The target is the RuBisCO chaperone RbcX, from Cyanobacteriota.

Target sequence: MDLKRVAKDAAKTLSSYMTYQALRVVMEQLSETDPPQSLWLHGFSSKISVQDGEAFIRALLQEKQDLAFRIMTVRQHLAEEVADYLPEMVRAAIQQSNMEHRRQHLERITQLTVSEPPSSSEQPTDSES

Starting minibinder sequence: MKSKEEIRKEVEEIVKKMEKSAGKYPEFYRLAKAFLKVVELSEDKGVREESLREVKKLYKAIQ

Co-folded model of the target and the binder:
């Protein structure tokens, strides 16, 4: 039995639970402020397995980037809230994965901007809140 | 299907047993405590039940 693999698998499960808990928090917030979008997100989460939190985030980014970023922010806060109990590898993995998702998304939209000028021109450069 | 409090108590008991091995397997003990926190925070019974299974796997692995 490989004890390091057992711990690594459990850590991956914890990371997916942080993502799932973040999804529920965002759905609850939306049920108060934007019930149709909360319902959409609930339906989307039924089609995509949340047991693999990274695949879920990746799929959501393609459909609703603002919701995906919101979930990533919340899961990082949840991981920090339990940091005293989390192995460092889980906390670091969530942070690294969030950074990698942001990098890949920026790369993708930069390619779209170059190859397909936006009808919605310039948004954005530096967003606003 | 077990209630949230029944699952929490069962996970907590396993975590207490794992404390005796925390010096030798600190990452297993920390993982088990993290799953206990997940059970306390989660409103989804499936997540709570899976957390109990994960804690049992962790404990079994270090016996």
């Amino acid at each position: 039995m490989d004890l390091k693999r057992v711990a690594k698998d459990a850590a991956k499960t914890l990371s997916s639970y942080m993502t799932y808990q973040a999804l529920r928090v965002v759905m609850e917030q939306l049920s108060e402020t934007d019930p149709p979008q909360s319902l959409w997100l609930h339906g989307f989460s039924s089609k995509i397995s949340v047991q693999d939190g990274e695949a879920f985030i990746r799929a959501l980014l393609q459909e609703k980037q603002d919701l995906a970023f919101r979930i990533m922010t919340v899961r990082q806060h949840l991981a920090e809230e339990v940091a005293d109990y989390l192995p460092e590898m889980v906390r670091a993995a969530i942070q690294q994965s969030n950074m990698e998702h942001r990098r890949q998304h920026l790369e993708r939209i930069t390619q779209l901007t170059v190859s397909e000028p936006p009808s919605s021109s310039e948004q954005p450069t530096d967003s606003e809140s | 299907m077990k209630s949230k409090e029944e699952i929490r108590k069962e996970v907590e008991e396993i975590v207490k047993k794992m404390e005796k091995s925390a010096g030798k397997y600190p990452e297993f003990y920390r993982l088990a405590k993290a799953f206990l926190k997940v059970v306390e925070l989660s409103e989804d019974k499936g997540v709570r039940e899976e957390s109990l299974r994960e804690v049992k796997k962790l404990y079994k692995a270090i016996q």

All structures and binding outcomes described here were computed, not measured.

## Mutant 1: L41I+S51N+L58F

Binder L41, in helix 2, grazed target V82, while in helix 3, S51 grazed target Y17 and L58 packed against target A10. Predicted affinity after L41I+S51N+L58F was greatly reduced, and the starting sequence remained the working design. No reliable bound arrangement emerged. Phenylalanine may have crowded the surface around target A10, but its effect was not isolated.

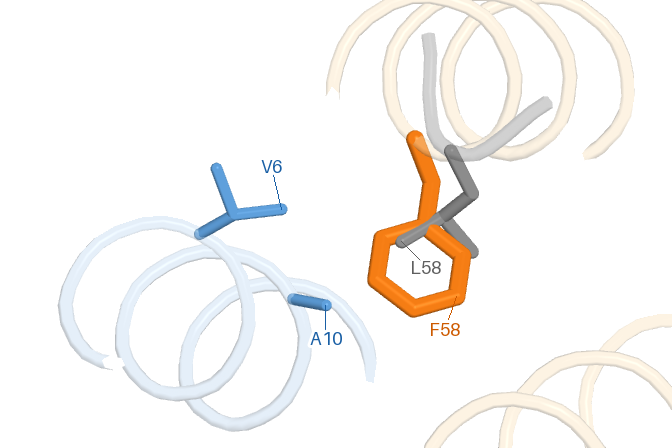
L58F beside target V6 and A10, with the old side chain in gray, the new one in orange and target residues in blue. Only one of the repeated predictions is pictured each time, with dashes for its possible hydrogen bonds; only those that persist from model to model count as bonds in the text.

## Mutant 2: L31G+F35Y+E50L

In binder helix 2, L31 lay against target A7, A10, A11 and P87, and F35 against target A10, T13, L14 and Y17. Binder E50, in helix 3, hydrogen-bonded to target Y17. As a variant of the working design, L31G+F35Y+E50L was predicted to be a far weaker binder and was discarded. Its placement was uncertain. Glycine removes hydrophobic bulk and loosens helices, tyrosine adds a hydroxyl that is costly to bury, and a leucine side chain cannot hydrogen-bond, so any of these could have contributed.

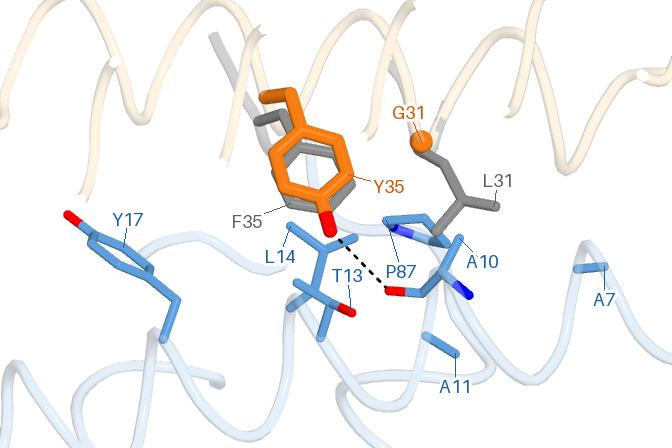
F35Y and L31G with target A7, A10, A11, T13, L14, Y17 and P87.

## Mutant 3: E43Q+E50D+L58E

Binder E43, in a loop, formed a salt bridge with target R24, E50 hydrogen-bonded to target Y17, and L58 touched target A10. Carrying E43Q+E50D+L58E, the modelled complex appeared much less stable, and the working design stood. No dependable structure resulted. The neutralized loop residue, the shorter reach of aspartate and a charge in place of leucine are all plausible causes.

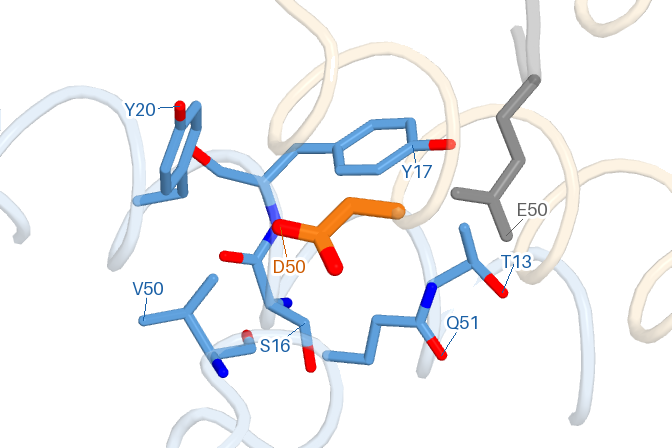
E50D, laid onto the earlier design's pose, near target T13, S16, Y17 and Y20.

## Mutant 4: L41F+E54A+L58I

Binder L41 lightly touched target V82, while E54 and L58, a helical turn apart, rested on target T13 and A10 respectively. Given L41F+E54A+L58I, predicted binding dropped sharply, and the changes were not kept. The binder could not be placed with confidence. Trimming position 54 and reshaping position 58 may have weakened the packing of helix 3, though the added ring at 41 could also have mattered.

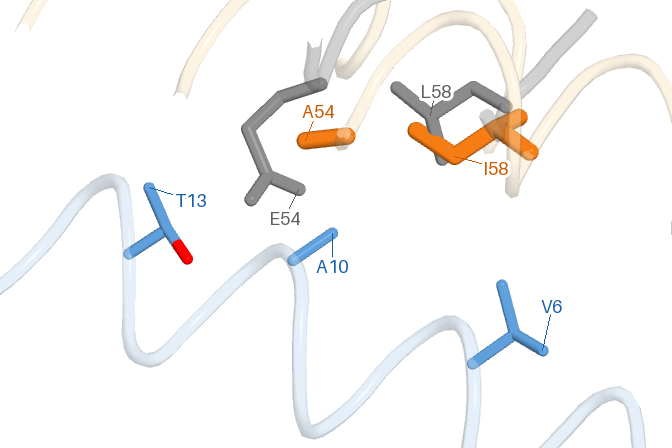
L58I and E54A opposite target V6, A10 and T13.

## Mutant 5: E27V+A34F+E50M

Binder E27, early in helix 2, brushed target A7 and P87, A34 sat against target L14 and Y85, and E50 hydrogen-bonded to target Y17. Computed affinity after E27V+A34F+E50M was much lower, leaving the working design unchanged. The bound geometry was unresolved. An alanine that already reaches its neighbours often has little spare room, so crowding by phenylalanine is one possibility.

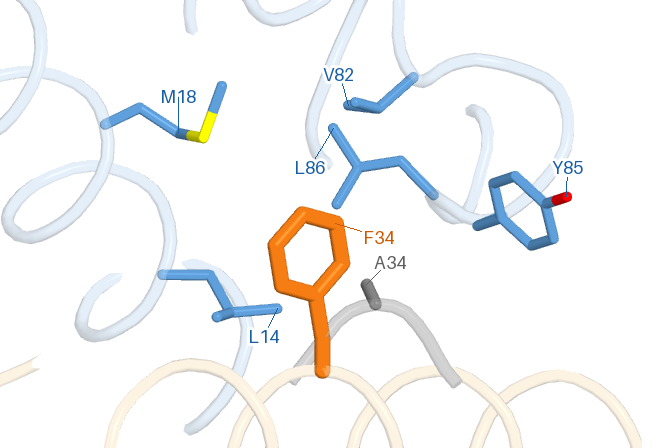
A34F among target L14, M18, V82, Y85 and L86.

## Mutant 6: L58S

Binder L58 presented a nonpolar side chain to target A10. Relative to the working design, L58S was a weaker predicted binder and was set aside. It had no trustworthy bound structure, but this single change tied the loss to position 58. Small, polar serine probably could not cover the target's alanine as leucine had.

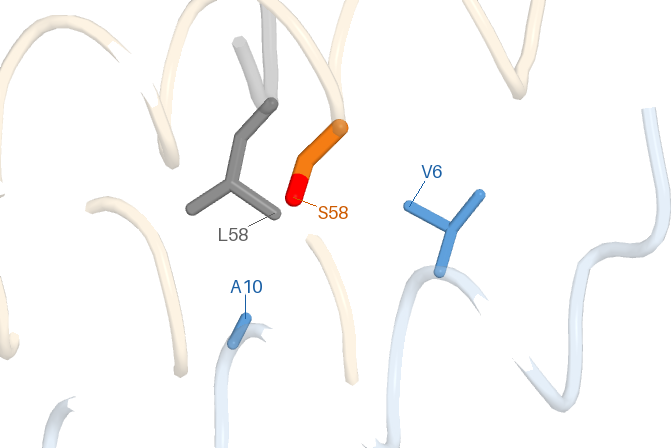
L58S next to target V6 and A10.

## Mutant 7: R30V+A34L+L41M

Along binder helix 2, R30 leaned on target P87, A34 met target L14 and Y85, and L41 just reached target V82. With R30V+A34L+L41M, the predicted complex looked far less stable, and none of the changes was retained. No clear docking emerged. As in mutant 5, enlarging A34 accompanied a large loss, suggesting limited space, although other changes came with it both times.

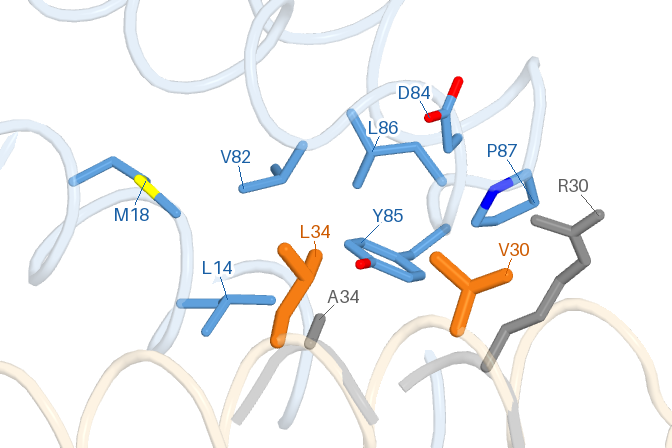
R30V and A34L near target L14, V82, Y85 and P87.

## Mutant 8: F28K

Binder F28, in helix 2, covered target L3, V6 and A7. Given F28K, modelled binding fell steeply, so phenylalanine stayed. The mutant's position on the target was left in doubt. These target residues form a nonpolar patch, and a flexible, charged lysine was probably a poor substitute for a broad hydrophobic ring.

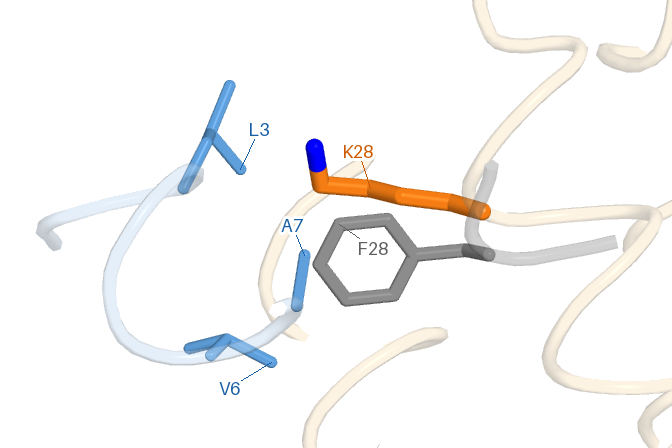
F28K facing target L3, V6 and A7.

## Mutant 9: E54R

Binder E54 rested against target T13. Predicted affinity after E54R improved, and this mutant became the working design. Arginine kept the packing and added a hydrogen bond to target T13, while binder Y25 lost contact with target L3. Its long side chain and hydrogen-bond donors probably suited the threonine, and a positive charge may also have been more favorable near target D9.

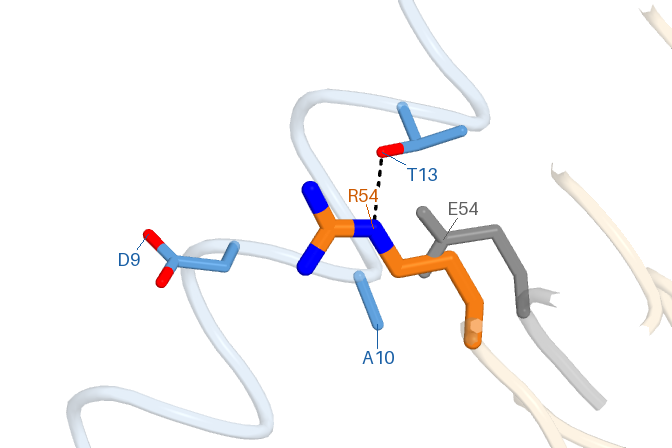
E54R alongside target D9, A10 and T13.

## Mutant 10: V38A+L41E+K57E

In the working design, V38 of helix 2 packed against target Y17, L41 skimmed the same ring, and K57 of helix 3 skimmed target V6. As a variant of that design, V38A+L41E+K57E was predicted to be a far stronger binder, and all three changes were carried forward.

Binder E41 hydrogen-bonded to target Y17 and Y85 and packed against the latter. Binder A38 still met target Y17, while E57 only brushed target M1 and V6. A carboxylate accepting hydrogen bonds from tyrosine hydroxyls is the most evident explanation, perhaps with alanine making room, but no change was tested alone.

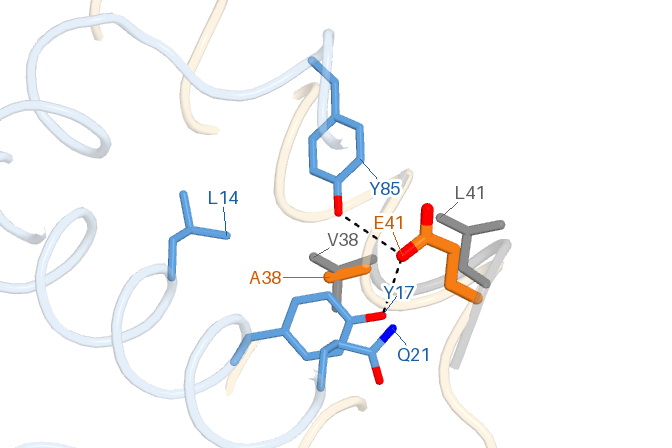
L41E and V38A with target L14, Y17, Q21 and Y85.

## Mutant 11: R30E+V47W+S51F

Binder R30 touched target P87, V47 in helix 3 touched target Y17 and Y20, and S51 had no persistent contact. Carrying R30E+V47W+S51F, the modelled complex appeared more stable, and the mutant became the working design.

Binder W47 spread across target S16, Y17, Y20, V50 and Q51, F51 packed against target T13 and Y17, and E30 stayed on target P87. Elsewhere, binder A38 gained target Y85, A34 lost target L14, and E41 lost its hydrogen bond to target Y17. Added aromatic packing around that tyrosine plausibly outweighed these losses.

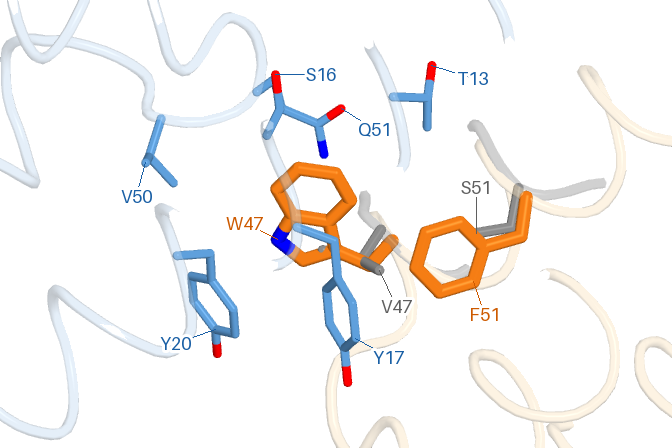
V47W and S51F with target T13, S16, Y17, Y20, V50 and Q51.

## Mutant 12: L31I+E41L+R54Y

Binder L31 contacted target A7, A10, A11 and M89, and E41 lay against target Y85. Binder R54 lay along target D9 and T13, hydrogen-bonding to the threonine. Given L31I+E41L+R54Y, computed binding dropped heavily, and the mutant was discarded. No convincing complex was obtained. Replacing two charged residues that had arrived with earlier gains may explain this, although isoleucine's branching close to the backbone could also have disturbed position 31.

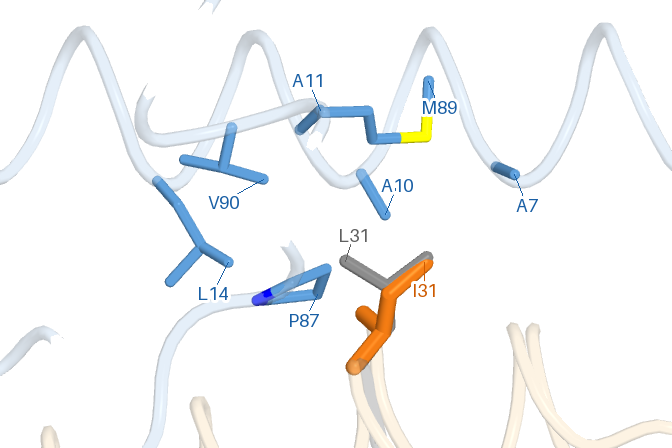
L31I amid target A7, A10, A11, L14, P87, M89 and V90.

## Mutant 13: L31F

Binder L31 sat between target M89 and the target's alanines A7, A10 and A11. Predicted affinity after L31F was essentially unchanged, and leucine was retained. The ring kept those neighbours and also reached target L14, P87 and V90. Binder R54 gained a salt bridge with target D9, but binder E57 brought a like charge close to that aspartate. Binder F28 lost target A7, and L58 shifted from target A10 to V6. The gains and losses may have cancelled.

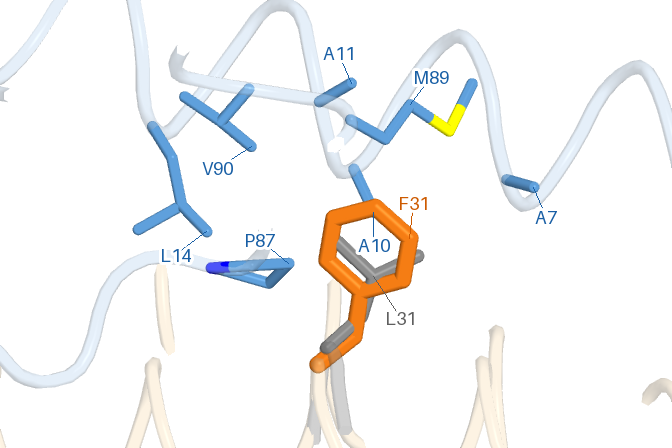
L31F surrounded by target A7, A10, A11, L14, P87, M89 and V90.

## Mutant 14: F28V+E30F+E41M

Binder F28 covered target L3, V6 and A7, E30 met target P87, and E41 met target Y85. Compared with the working design, F28V+E30F+E41M was a much weaker predicted binder and was not adopted. Binder V28 held only target L3, F30 remained on target P87, and M41 merely grazed target Y17. Binder A38 also lost target Y85. Reduced coverage of the nonpolar patch and of that tyrosine probably outweighed new contacts from binder L58, A61 and I62 around target L3 and V6.

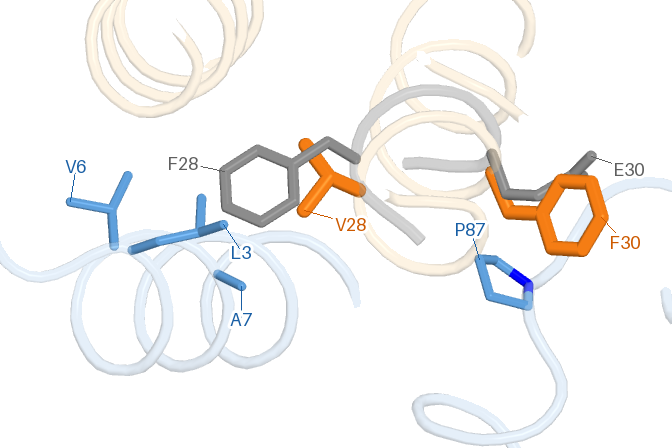
F28V and E30F beside target L3, V6, A7 and P87.

## Mutant 15: W47Q

Binder W47 spanned target S16, Y17, Y20, V50 and Q51. With W47Q, the computed complex appeared about as stable as that of the working design, which kept tryptophan. Glutamine touched only target Y17 and Y20. Binder E41 regained its hydrogen bond to target Y17, E27 reached target M89, and A38 lost target Y85. Tryptophan's wider reach apparently either added little or was offset by these adjustments.

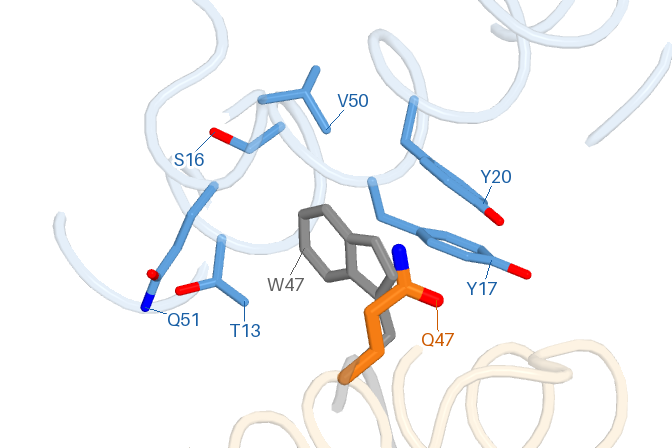
W47Q near target S16, Y17, Y20, V50 and Q51.

## Mutant 16: F51V

Binder F51 packed against target T13 and Y17. Given F51V, predicted binding fell greatly, and phenylalanine was kept. Valine made no lasting target contact, while binder A34 regained target L14 and A38 lost target Y85. Although hydrophobic, valine was probably too short to cross the gap. Together with mutant 15, this suggests that F51 mattered more than W47 to the gain in mutant 11.

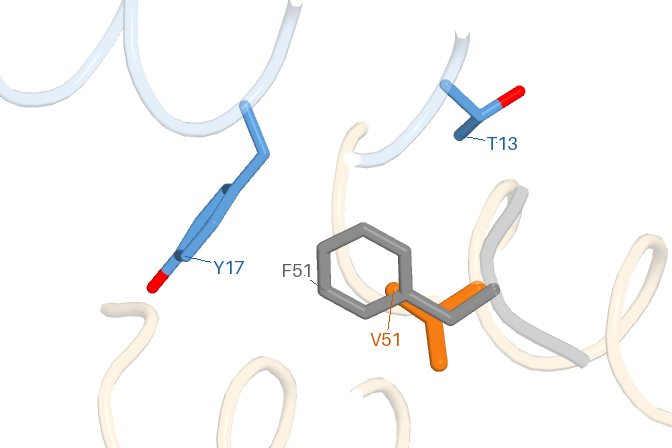
F51V opposite target T13 and Y17.

## Mutant 17: K60W

Binder K60, late in helix 3, made only glancing contact with target M1. Expected affinity after K60W was about the same, and the change was not carried forward. Tryptophan found no consistent partner on the target, so its bulk probably had nothing to bury at this edge of the interface.

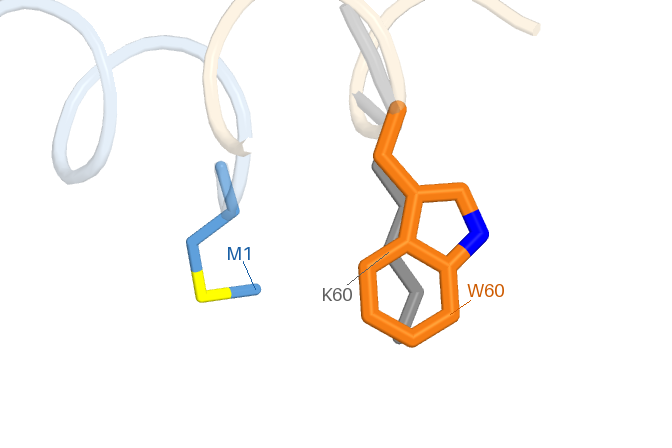
K60W with target M1.

## Mutant 18: I62T

Binder I62, at the end of helix 3, scarcely reached target L3. As a variant of the working design, I62T was predicted to bind about equally well, and isoleucine stayed. Threonine made no sustained contact, while binder Y25 lost target L3 and L31 lost target A10. Position 62 seemed to contribute little, and those small shifts carried no evident cost.

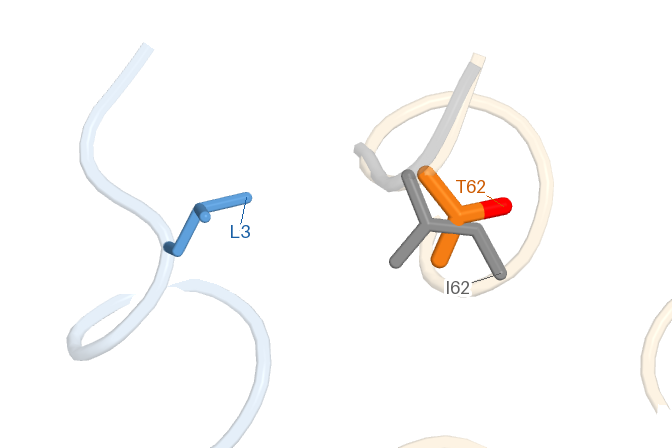
I62T with target L3.

## Mutant 19: R54Y+L58I+A61M

Along binder helix 3, R54 touched target D9 and hydrogen-bonded to target T13, L58 met target A10, and A61 met target V6. Carrying R54Y+L58I+A61M, the modelled complex appeared far less stable, and the working design stood.

Binder Y54 kept arginine's contacts and added target A10, and M61 stayed on target V6, but I58 only grazed target V6 and A10. Binder E30 lost target P87, and L31 lost target A11. Looser packing at 58 and the missing positive charge near target D9 may have contributed, though the contacts do not fully explain so large a loss.

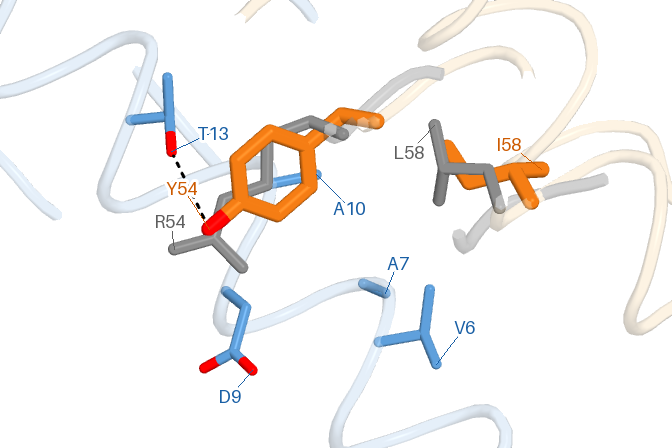
R54Y and L58I along target V6, A7, D9, A10 and T13.

## The final design

The best design overall was mutant 11, which carried R30E+V38A+L41E+V47W+S51F+E54R+K57E relative to the start. It was predicted to bind far better than the starting design, with a confidently modelled interface.

Final sequence: MKSKEEIRKEVEEIVKKMEKSAGKYPEFYELAKAFLKAVEESEDKGWREEFLRRVKELYKAIQ

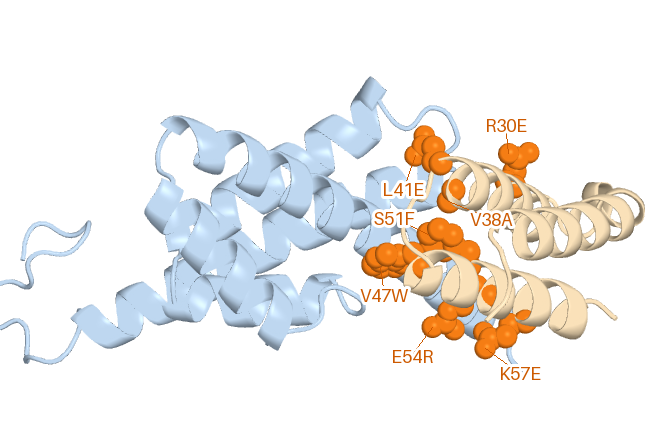
The whole final complex, with the target in pale blue, the binder in pale orange and side chains that differ from the start as orange spheres.

## What this target wants

The predictions favor a binder whose helices 2 and 3 lay hydrophobic side chains along the target helix from L3 to Y20. Single changes give the clearest support to binder F28 over target L3, V6 and A7, binder F51 against target T13 and Y17, and binder L58 on target A10. Binder position 31 accepts leucine or phenylalanine against the target's alanines, and binder F35 covers target A10, T13 and L14, though it was never varied alone.

Among polar residues, the predictions favor arginine at binder position 54, beside target D9 and T13. They also favor binder E41 with a small A38 near target Y85, although that evidence comes from combined changes. Binder position 47 tolerates tryptophan or glutamine, and the changes at 60 and 62 made little predicted difference.

The predictions argue against lysine at binder position 28, a short side chain at 51 and serine at 58. Less directly, they discourage other replacements of binder L58, enlarging A34 and exchanging E41 for a nonpolar residue.